Learning from variants of a minibinder against a DUF2118 domain-containing protein

The target is a DUF2118 domain-containing protein from Sulfolobaceae, possibly one domain of the full protein: MKLKIVPPPSPYKGKRYAVVSKKNAEYLGDYAKIITKTKEIILKVGVSNKINDNEIGISRLFISGEDEAEVEPKKIEESREIVIKTPLRIDGLEDYIRKILFQQPVYEGEKIFIPFIHGKIEIEIKKVDNQLGFIGKSTLIILV
The starting design, an 83-residue minibinder and the first reference: SELEEFLLSQIKLGINMLKHLIRAVRNGEPDAEEYYKNLKSGLIAFKNDPKSSKFWDMYKDKLEEYMKILDKLIKEQRKKRKQ

In silico complex, binder last:
């Protein structure tokens, strides 16, 4: 389906979501592939009644300079194992990363800033099953 | 609530970071002082924020103990480098 890219509503501002109407969410399911002239990304689907049926709310952090996207359902699986490079190996960081990125799609080679005590830690996704998956309850997170 | 669980997770992780940094400073690891300076600044902000101050108070004794140890260790390490 072809949708107009608009700013996401407040609960989703700056977040890693593709926000759609309830009708479109029923069609897309949990994850959507978003295709523009210049890029292709996968985002978790969010629902808002502030987004019209012809619209998709995406933060400009993830797509900028484009006003339309082709959007289709994407089935992704929970990763069995994810290897993450961190600046520090501290107790409890695995569980914290799981909480922050719960059910979020992640890609091999992706660099993500996670919040930490009024600041940020940069992590790098080094390895993911099939190069793409989501982090869930059963995902083994290995810090390097 | 989700916010409260998040803030609790942050302060617990902060405590584990302080423990790690005590070992890192003792071992002379590079950048340990800079990491502590940044962490200390964030912990003070956490203490002073009305949304998170109760979680600071929950672990106050441990937080203050570890920060006191780190302050002392770093001061002593700086004196050694000047000799």
């Amino acid at each position: 389906m072809k949708l107009k890219i608009v700013p996401p509503p407040s609960p989703y501002k700056g977040k890693r979501y593709a926000v759609v109407s309830k009708k479109n969410a029923e069609y897309l399911g949990d994850y959507a592939k978003i295709i523009t002239k210049t890029k292709e990304i996968i985002l978790k689907v969010g629902v808002s009644n502030k987004i019209n049926d012809n619209e998709i709310g995406i933060s400009r952090l993830f797509i900028s300079g484009e006003d339309e996207a082709e959007v289709e359902p994407k089935k992704i699986e929970e990763s069995r194992e994810i290897v993450i490079k961190t600046p520090l190996r501290i107790d409890g960081l695995e569980d914290y990363i799981r909480k922050i990125l719960f059910q979020q799609p992640v890609y091999e080679g992706e660099k993500i800033f996670i919040p930490f005590i009024h600041g940020k830690i940069e992590i790098e996704i080094k390895k993911v099953d099939n190069q793409l998956g989501f982090i869930g309850k059963s995902t083994l997170i290995i810090l390097v | 609530s989700e916010l409260e669980e998040f803030l609790l997770s942050q302060i617990k992780l902060g405590i584990n970071m302080l423990k790690h940094l005590i070992r890192a400073v003792r071992n002379g690891e590079p950048d340990a002082e800079e990491y502590y300076k940044n962490l200390k600044s964030g912990l003070i902000a956490f203490k002073n924020d009305p949304k998170s101050s109760k979680f600071w108070d929950m672990y106050k004794d441990k937080l203050e103990e570890y920060m006191k140890i780190l302050d002392k260790l770093i001061k002593e390490q700086r004196k050694k480098r000047k000799q």

Every structure here is computed, and so is every verdict on binding, which rests on how the predicted interface scores; nothing is measured.

What happens when histidine 20 to tyrosine is made in helix 1 of the binder, where His20 packs against the target's Ile90? Prediction: the variant is expected to be a stronger binder, and the mutation is carried forward. Tyr20 reaches both Leu88 and Ile90 of the target, probably because its larger aromatic ring covers more nonpolar surface. Elsewhere, binder Gln10 gains a hydrogen bond to the backbone of Pro115, while Leu39 loses Ile117.

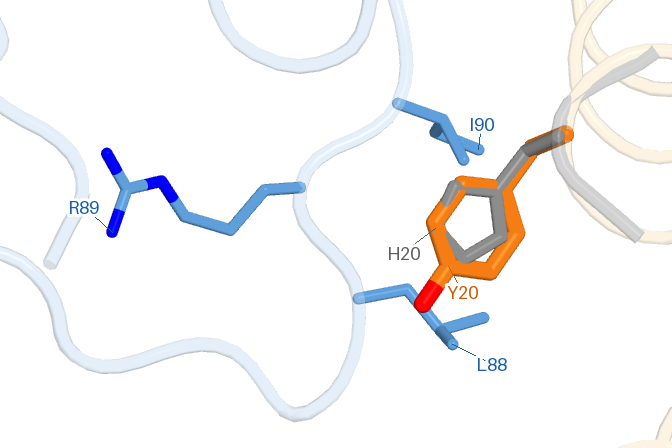
Histidine 20 to tyrosine beside target Leu88, Arg89 and Ile90, with the old side chain gray, the new one orange and the target's residues blue. Throughout, dashed lines are the polar contacts of just the one model drawn; only those that persist from model to model count as bonds in the text.

Binder Gly42, in helix 2, only grazes the target's Ile117 and His118. Does glycine 42 to asparagine improve on the reference? Prediction: this is expected to be a weaker binder, so the reference stays. Asn42 packs against both target residues and hydrogen-bonds to the backbone of Ile117, yet the variant still ranks lower. The contacts do not explain why.

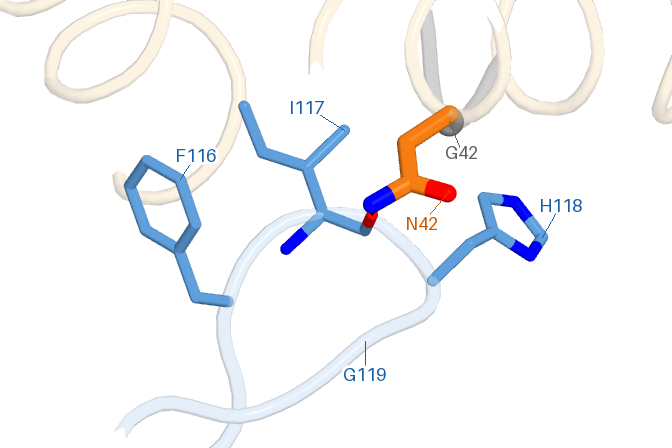
Glycine 42 to asparagine near target Phe116, Ile117, His118 and Gly119.

Suppose glycine 42 to asparagine comes with two helix 3 mutations, leucine 70 to asparagine and lysine 82 to glycine. Neither Leu70 nor Lys82 holds a lasting contact with the target. How does the trio compare? Prediction: a weaker binder is expected, and the reference is kept. Asn42 again bonds to the backbone of Ile117 and packs on that residue, while positions 70 and 82 remain out of contact. Binder Leu39 loses Phe116, a nonpolar contact whose absence may contribute.

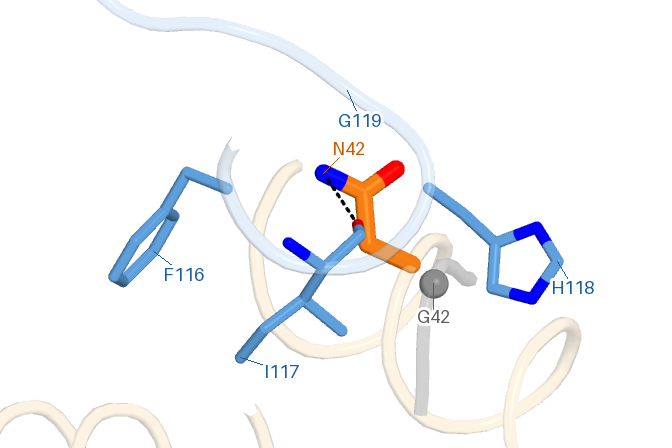
Glycine 42 to asparagine, with target Phe116, Ile117, His118 and Gly119 drawn.

Three helix 2 residues change next: leucine 39 to phenylalanine, leucine 43 to phenylalanine and alanine 45 to glutamate. In the reference they pack on the target's Phe116, Ile117 and His118 respectively. Can this strip take two larger rings and a charge? Prediction: the variant is expected to be a much weaker binder, and none of the three is kept. The model no longer places it reliably, so there are no new contacts to read. The added bulk may not fit, but the mutations cannot be separated.

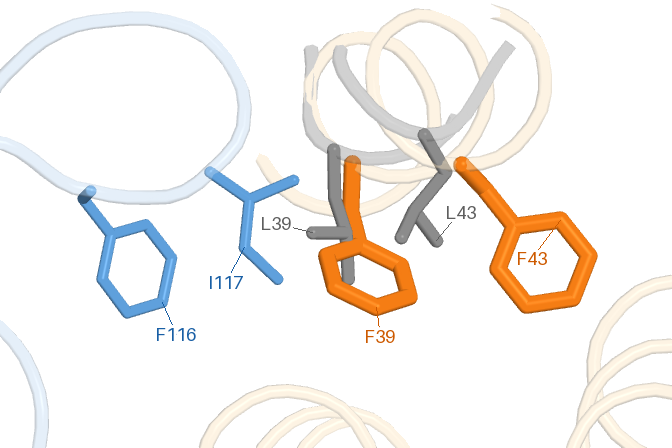
Leucine 39 and leucine 43 to phenylalanine, near target Phe116 and Ile117.

What if glycine 42 to asparagine is paired with aspartate 31 to lysine, a charge reversal at a helix 2 position away from the target? Prediction: it is expected to be a weaker binder; the reference does not change. Lys31 makes no lasting contact either. Asn42 packs on Ile117 and His118 and bonds to the backbone of Ile117, but Leu39 loses Phe116. That loss may matter, though the cause is not isolated.

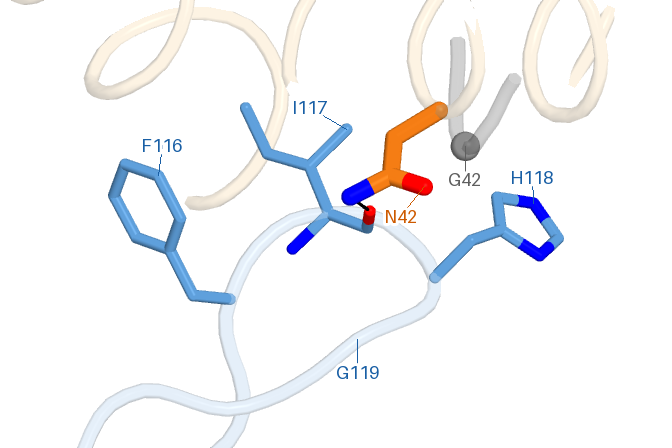
Glycine 42 to asparagine beside target Phe116, Ile117, His118 and Gly119.

Binder Leu13, in helix 1, packs among the target's Ile90, Leu93, Tyr96 and Phe116; Tyr35, in helix 2, packs on Leu88. How does the interface respond to leucine 13 to alanine with tyrosine 35 to arginine? Prediction: a much weaker binder is expected, and both mutations are dropped. No dependable pose remains. Alanine would fill less of the space Leu13 occupies, a likely cost, but arginine's share is unknown.

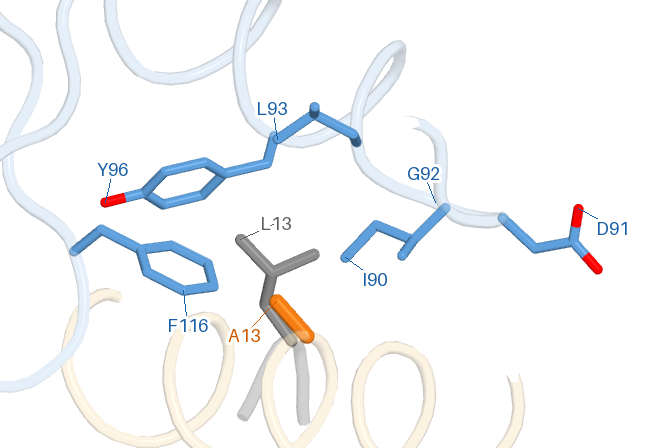
Leucine 13 to alanine, with target Ile90, Asp91, Gly92, Leu93, Tyr96 and Phe116.

Gly14 sits in helix 1, lightly touching target Phe116 and Ile117. Would glycine 14 to proline suit it? Prediction: the lone mutation is expected to give a much weaker binder, and it is not retained. The predicted complex loses its trustworthy placement. Proline tends to disrupt the middle of a helix, which likely disturbs the neighboring contacts too.

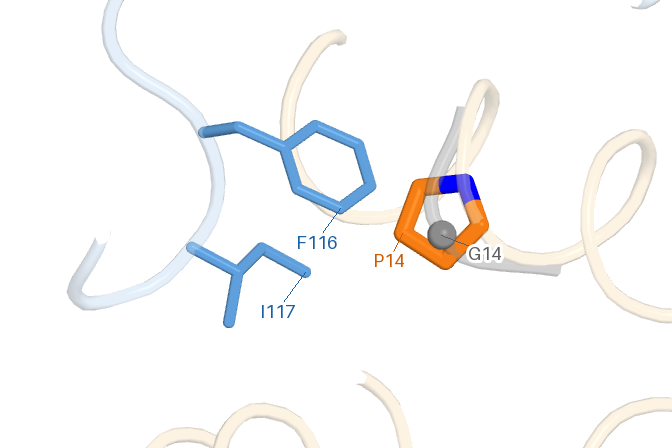
Glycine 14 to proline near target Phe116 and Ile117.

Now leucine 13 to serine joins alanine 45 to phenylalanine. Leu13 still packs on target Ile90, Leu93, Tyr96 and Phe116, and Ala45 on His118. Is a small polar residue at one site offset by a ring at the other? Prediction: this variant, too, is expected to be a much weaker binder, leaving the reference in place. Its pose is unreliable. Serine is smaller and more polar than leucine, a probable mismatch for these mostly nonpolar neighbors, though Phe45 may share the blame.

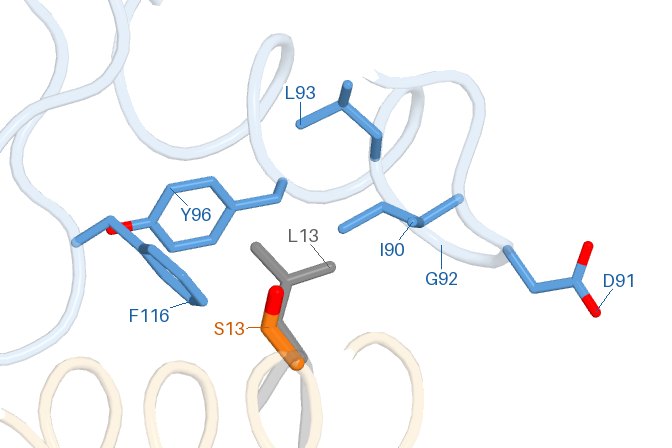
Leucine 13 to serine, laid onto the earlier design's pose, with target Ile90, Asp91, Gly92, Leu93, Tyr96 and Phe116.

Does lysine 82 to glycine matter by itself, given that Lys82 lies in helix 3 without a lasting target contact? Prediction: it is expected to bind about as strongly as the reference, which is retained. Gly82 touches nothing on the target either, consistent with a position outside the interface.

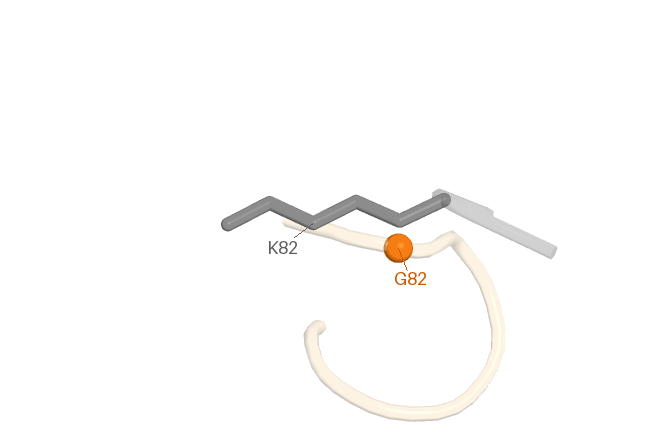
Lysine 82 to glycine, with no target residue close enough to draw.

Three mutations now meet: glycine 14 to alanine, methionine 17 to isoleucine and alanine 45 to leucine. Gly14 grazes target Phe116 and Ile117, Met17 packs on Leu88, Ile90 and Phe116, and Ala45 packs on His118. Where does the balance fall? Prediction: about equal strength is expected, and the reference stays. Ala14 packs on Phe116 and Ile117, Ile17 loses Leu88, and Leu45 keeps His118. Gln10 also loses its bond to the backbone of Pro115. Gains and losses may cancel.

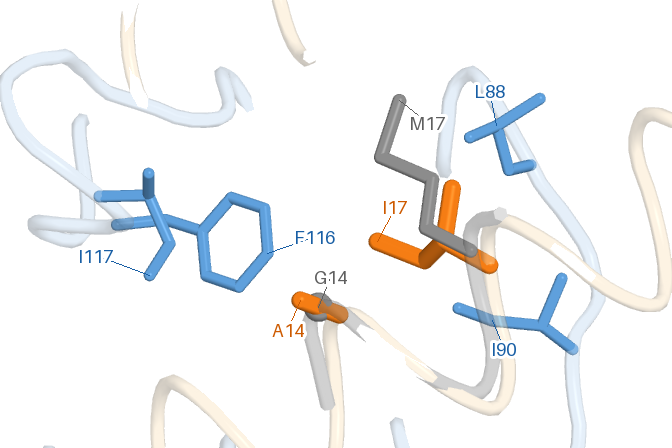
Glycine 14 to alanine and methionine 17 to isoleucine beside target Leu88, Ile90, Phe116 and Ile117.

Could larger aromatics serve at two contact sites? Leucine 13 to phenylalanine replaces a side chain packed on target Ile90, Leu93, Tyr96 and Phe116; phenylalanine 46 to tryptophan, in helix 2, replaces one packed on Ile117. Prediction: the pair is expected to be a much weaker binder and is not adopted. The model finds no dependable placement. Excess bulk is a plausible reason, but either site could be responsible.

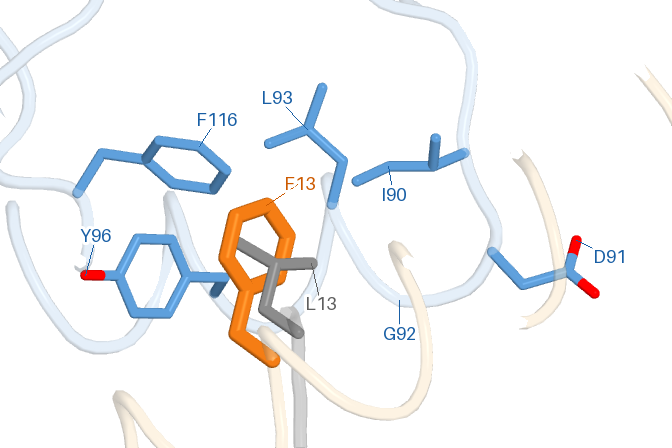
Leucine 13 to phenylalanine, with target Ile90, Asp91, Gly92, Leu93, Tyr96 and Phe116.

Next, tyrosine 35 to tryptophan and phenylalanine 46 to glutamate in helix 2 accompany aspartate 49 to valine in a loop. Their starting partners are target Leu88, Ile117 and, only lightly, His118. What is the net effect? Prediction: a weaker binder is expected, and the reference holds. Trp35 packs on Pro87 and Leu88, but Glu46 merely brushes Ile117 and Val49 loses His118. Contacts from Met17 and Leu39 to Phe116, and from Tyr20 to Leu88, also disappear. A charge facing nonpolar Ile117 is one likely problem among the three changes.

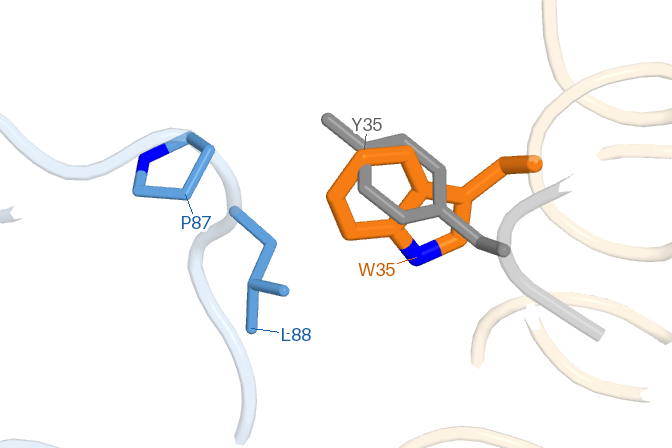
Tyrosine 35 to tryptophan beside target Pro87 and Leu88.

In helix 1, Glu5 grazes the target's Lys99, Phe6 packs on Ile100 and Pro115, and Gly14 lightly meets Phe116 and Ile117. What follows from glutamate 5 to histidine, phenylalanine 6 to methionine and glycine 14 to aspartate together? Prediction: the result is expected to be a much weaker binder, and all three are discarded. Its pose cannot be trusted. Asp14 would bring charge toward nonpolar residues, a possible cause that this combination does not isolate.

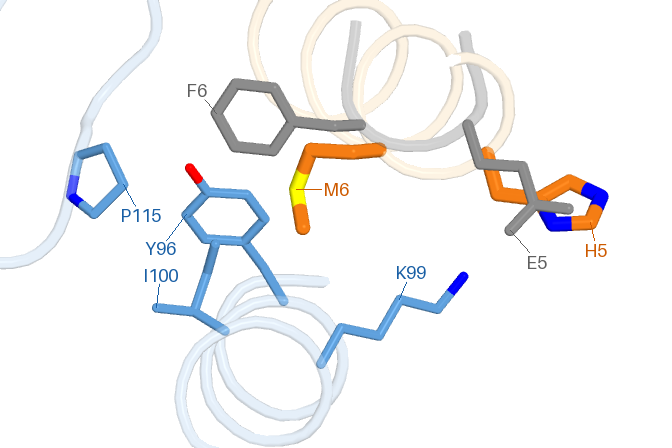
Glutamate 5 to histidine and phenylalanine 6 to methionine near target Tyr96, Lys99, Ile100 and Pro115.

Consider methionine 17 to lysine, tyrosine 35 to arginine and glycine 42 to methionine. Met17 packs on target Leu88, Ile90 and Phe116, Tyr35 on Leu88, and Gly42 just touches Ile117 and His118. Can the site accept two positive charges and a longer side chain? Prediction: much weaker binding is expected, so the reference remains. No reliable pose survives. Charges among these nonpolar contacts are a likely burden, although Met42 is not ruled out.

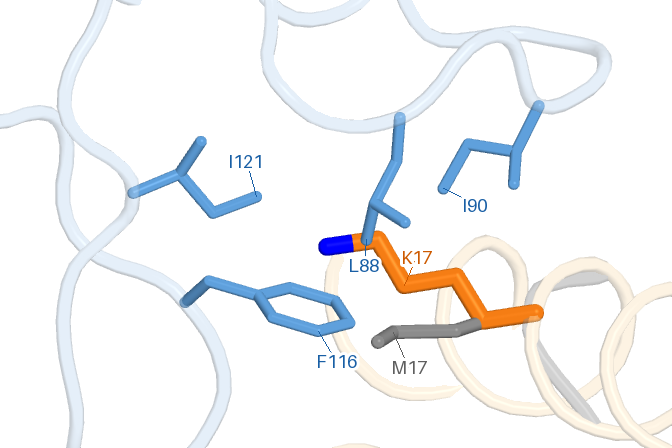
Methionine 17 to lysine, laid onto the earlier design's pose, with target Leu88, Ile90, Phe116 and Ile121.

Gln10, in helix 1, hydrogen-bonds to target Tyr96 and to the backbones of Pro115 and Ile117, and packs on Phe116 and Ile117. How does glutamine 10 to arginine fare alongside leucine 13 to methionine and aspartate 49 to glutamate? Prediction: the variant is expected to be a weaker binder, and the reference is unchanged. Arg10 packs on Tyr96 and Ile117 and bonds to the backbone of Phe116. Met13 keeps Ile90, Tyr96 and Phe116 but loses Leu93; Glu49 loses its light touch on His118. Leu39 and Ala45 lose Phe116 and His118. Fewer contacts may explain the drop, without identifying the mutation responsible.

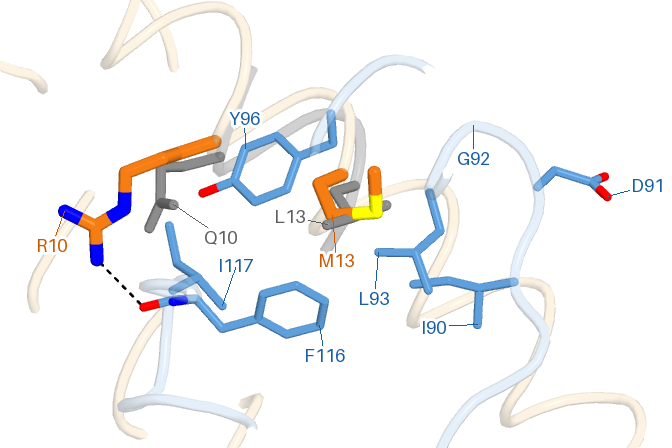
Glutamine 10 to arginine and leucine 13 to methionine, with target Ile90, Asp91, Gly92, Leu93, Tyr96, Phe116 and Ile117.

Is serine 9 to alanine with glycine 14 to alanine worthwhile? Ser9 packs on target Tyr96 and Lys99 and hydrogen-bonds to Lys99; Gly14 only skims Phe116 and Ile117. Prediction: a stronger binder is expected, and both mutations enter the reference. Ala9 keeps its packing but gives up the bond, while Ala14 packs on Phe116 and Ile117. Leu39 regains Ile117, and Gln10 loses the backbone of Pro115. The added nonpolar contact may outweigh the lost bonds, but the two alanines are not separated.

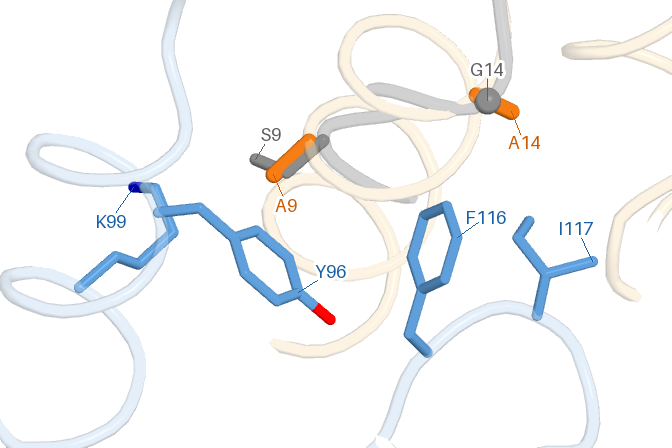
Serine 9 to alanine and glycine 14 to alanine near target Tyr96, Lys99, Phe116 and Ile117.

From this new reference, phenylalanine 6 to isoleucine, leucine 13 to isoleucine and methionine 17 to arginine alter helix 1. Phe6 packs on target Ile100 and Pro115, Leu13 on Ile90, Gly92, Leu93, Tyr96 and Phe116, and Met17 on Leu88, Ile90 and Phe116. Does the helix still hold? Prediction: it is expected to be a much weaker binder, and none of the changes is kept. The placement is no longer dependable. Arginine's charge probably suits Met17's nonpolar surroundings poorly, but the other two mutations may also contribute.

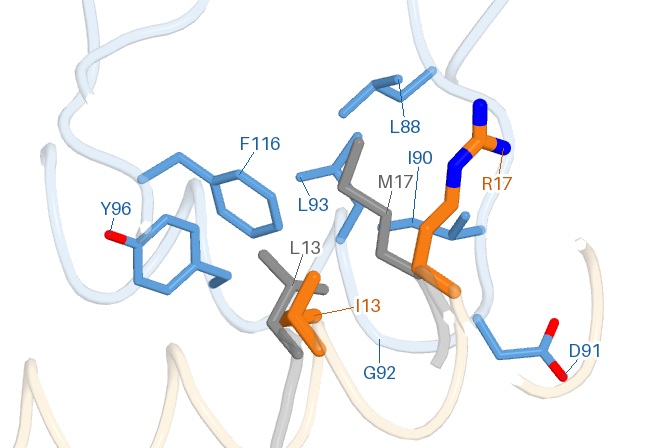
Leucine 13 to isoleucine and methionine 17 to arginine beside target Leu88, Ile90, Asp91, Gly92, Leu93, Tyr96 and Phe116.

What of leucine 7 to asparagine in helix 1, with aspartate 31 to lysine and alanine 45 to leucine in helix 2? Leu7 and Asp31 have no lasting target contact, while Ala45 packs on His118. Prediction: the trio is expected to be a stronger binder, and all three mutations are carried forward. Leu45 still packs on His118; Asn7 and Lys31 stay clear of the target. Gln10 exchanges its bond to Tyr96 for one to the backbone of Ile117. Leucine's extra nonpolar surface may help, but no single mutation can claim the gain.

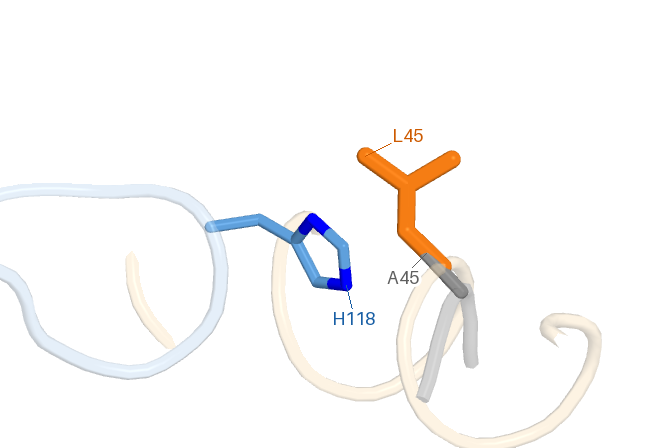
Alanine 45 to leucine beside target His118.

Finally, does side-chain shape matter in leucine 39 to isoleucine, where Leu39 packs on target Phe116 and Ile117? Prediction: the variant is expected to match the reference closely, with no change carried forward. Ile39 keeps Phe116 but loses Ile117. The similar size and nonpolar character of the two residues may explain the small effect.

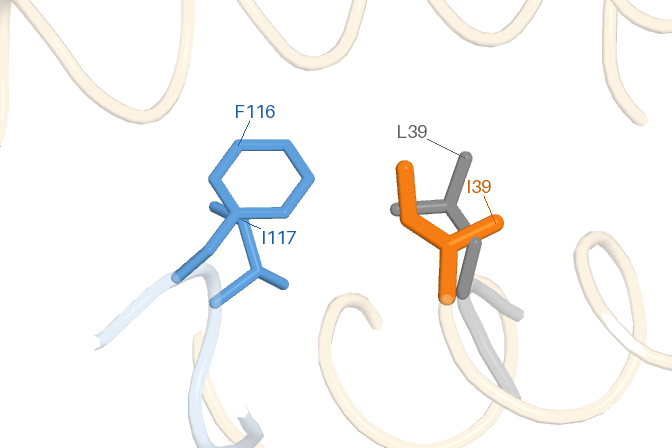
Leucine 39 to isoleucine near target Phe116 and Ile117.

The overall best is therefore the reference carrying Asn7, Ala9, Ala14, Tyr20, Lys31 and Leu45, expected to be a much stronger binder than the starting design: SELEEFNLAQIKLAINMLKYLIRAVRNGEPKAEEYYKNLKSGLILFKNDPKSSKFWDMYKDKLEEYMKILDKLIKEQRKKRKQ

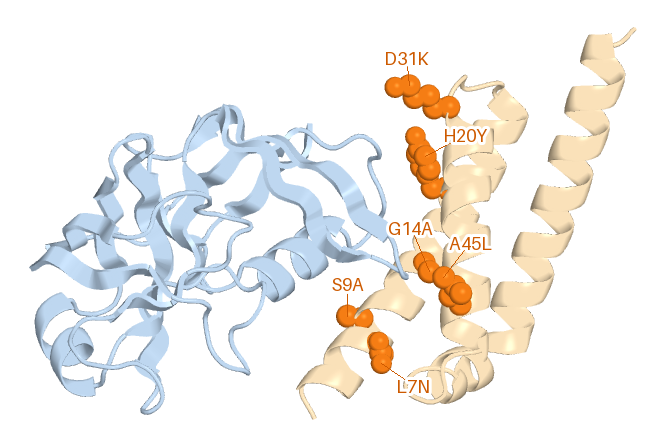
The whole final complex, with the target pale blue, the binder pale orange and the side chains that differ from the start as orange spheres.

What this target wants, according to the predictions, is a largely nonpolar face built from the binder's first two helices. In helix 1, Phe6, Leu13 and Met17 cover target residues from Leu88 to Phe116. Every replacement tried at positions 6 and 13 accompanies a weaker prediction, though always in combination. Position 17 appears to tolerate isoleucine, while variants with lysine or arginine there do much worse. The predictions favor tyrosine at 20 and, as a pair, alanines at 9 and 14; proline at 14 is best avoided. Gln10 and Asn16 supply polar contacts, including hydrogen bonds to target backbone. Arginine at 10 appears only in a weaker combination, and Asn16 is never varied.

In helix 2, Tyr35, Leu39, Leu43, Leu45 and Phe46 cover Leu88 and the stretch from Phe116 to His118. Leucine or isoleucine serves at 39, and leucine at 45 belongs to a favored combination. Arginine at 35 and glutamate at 45 or 46 occur only in weaker variants, so charge there looks risky but is not proven harmful. Gly42 is better left alone than changed to asparagine: an added hydrogen bond does not guarantee a better prediction. Away from the interface, position 82 tolerates glycine, leaving the first two helices as the places where side-chain choice deserves most care.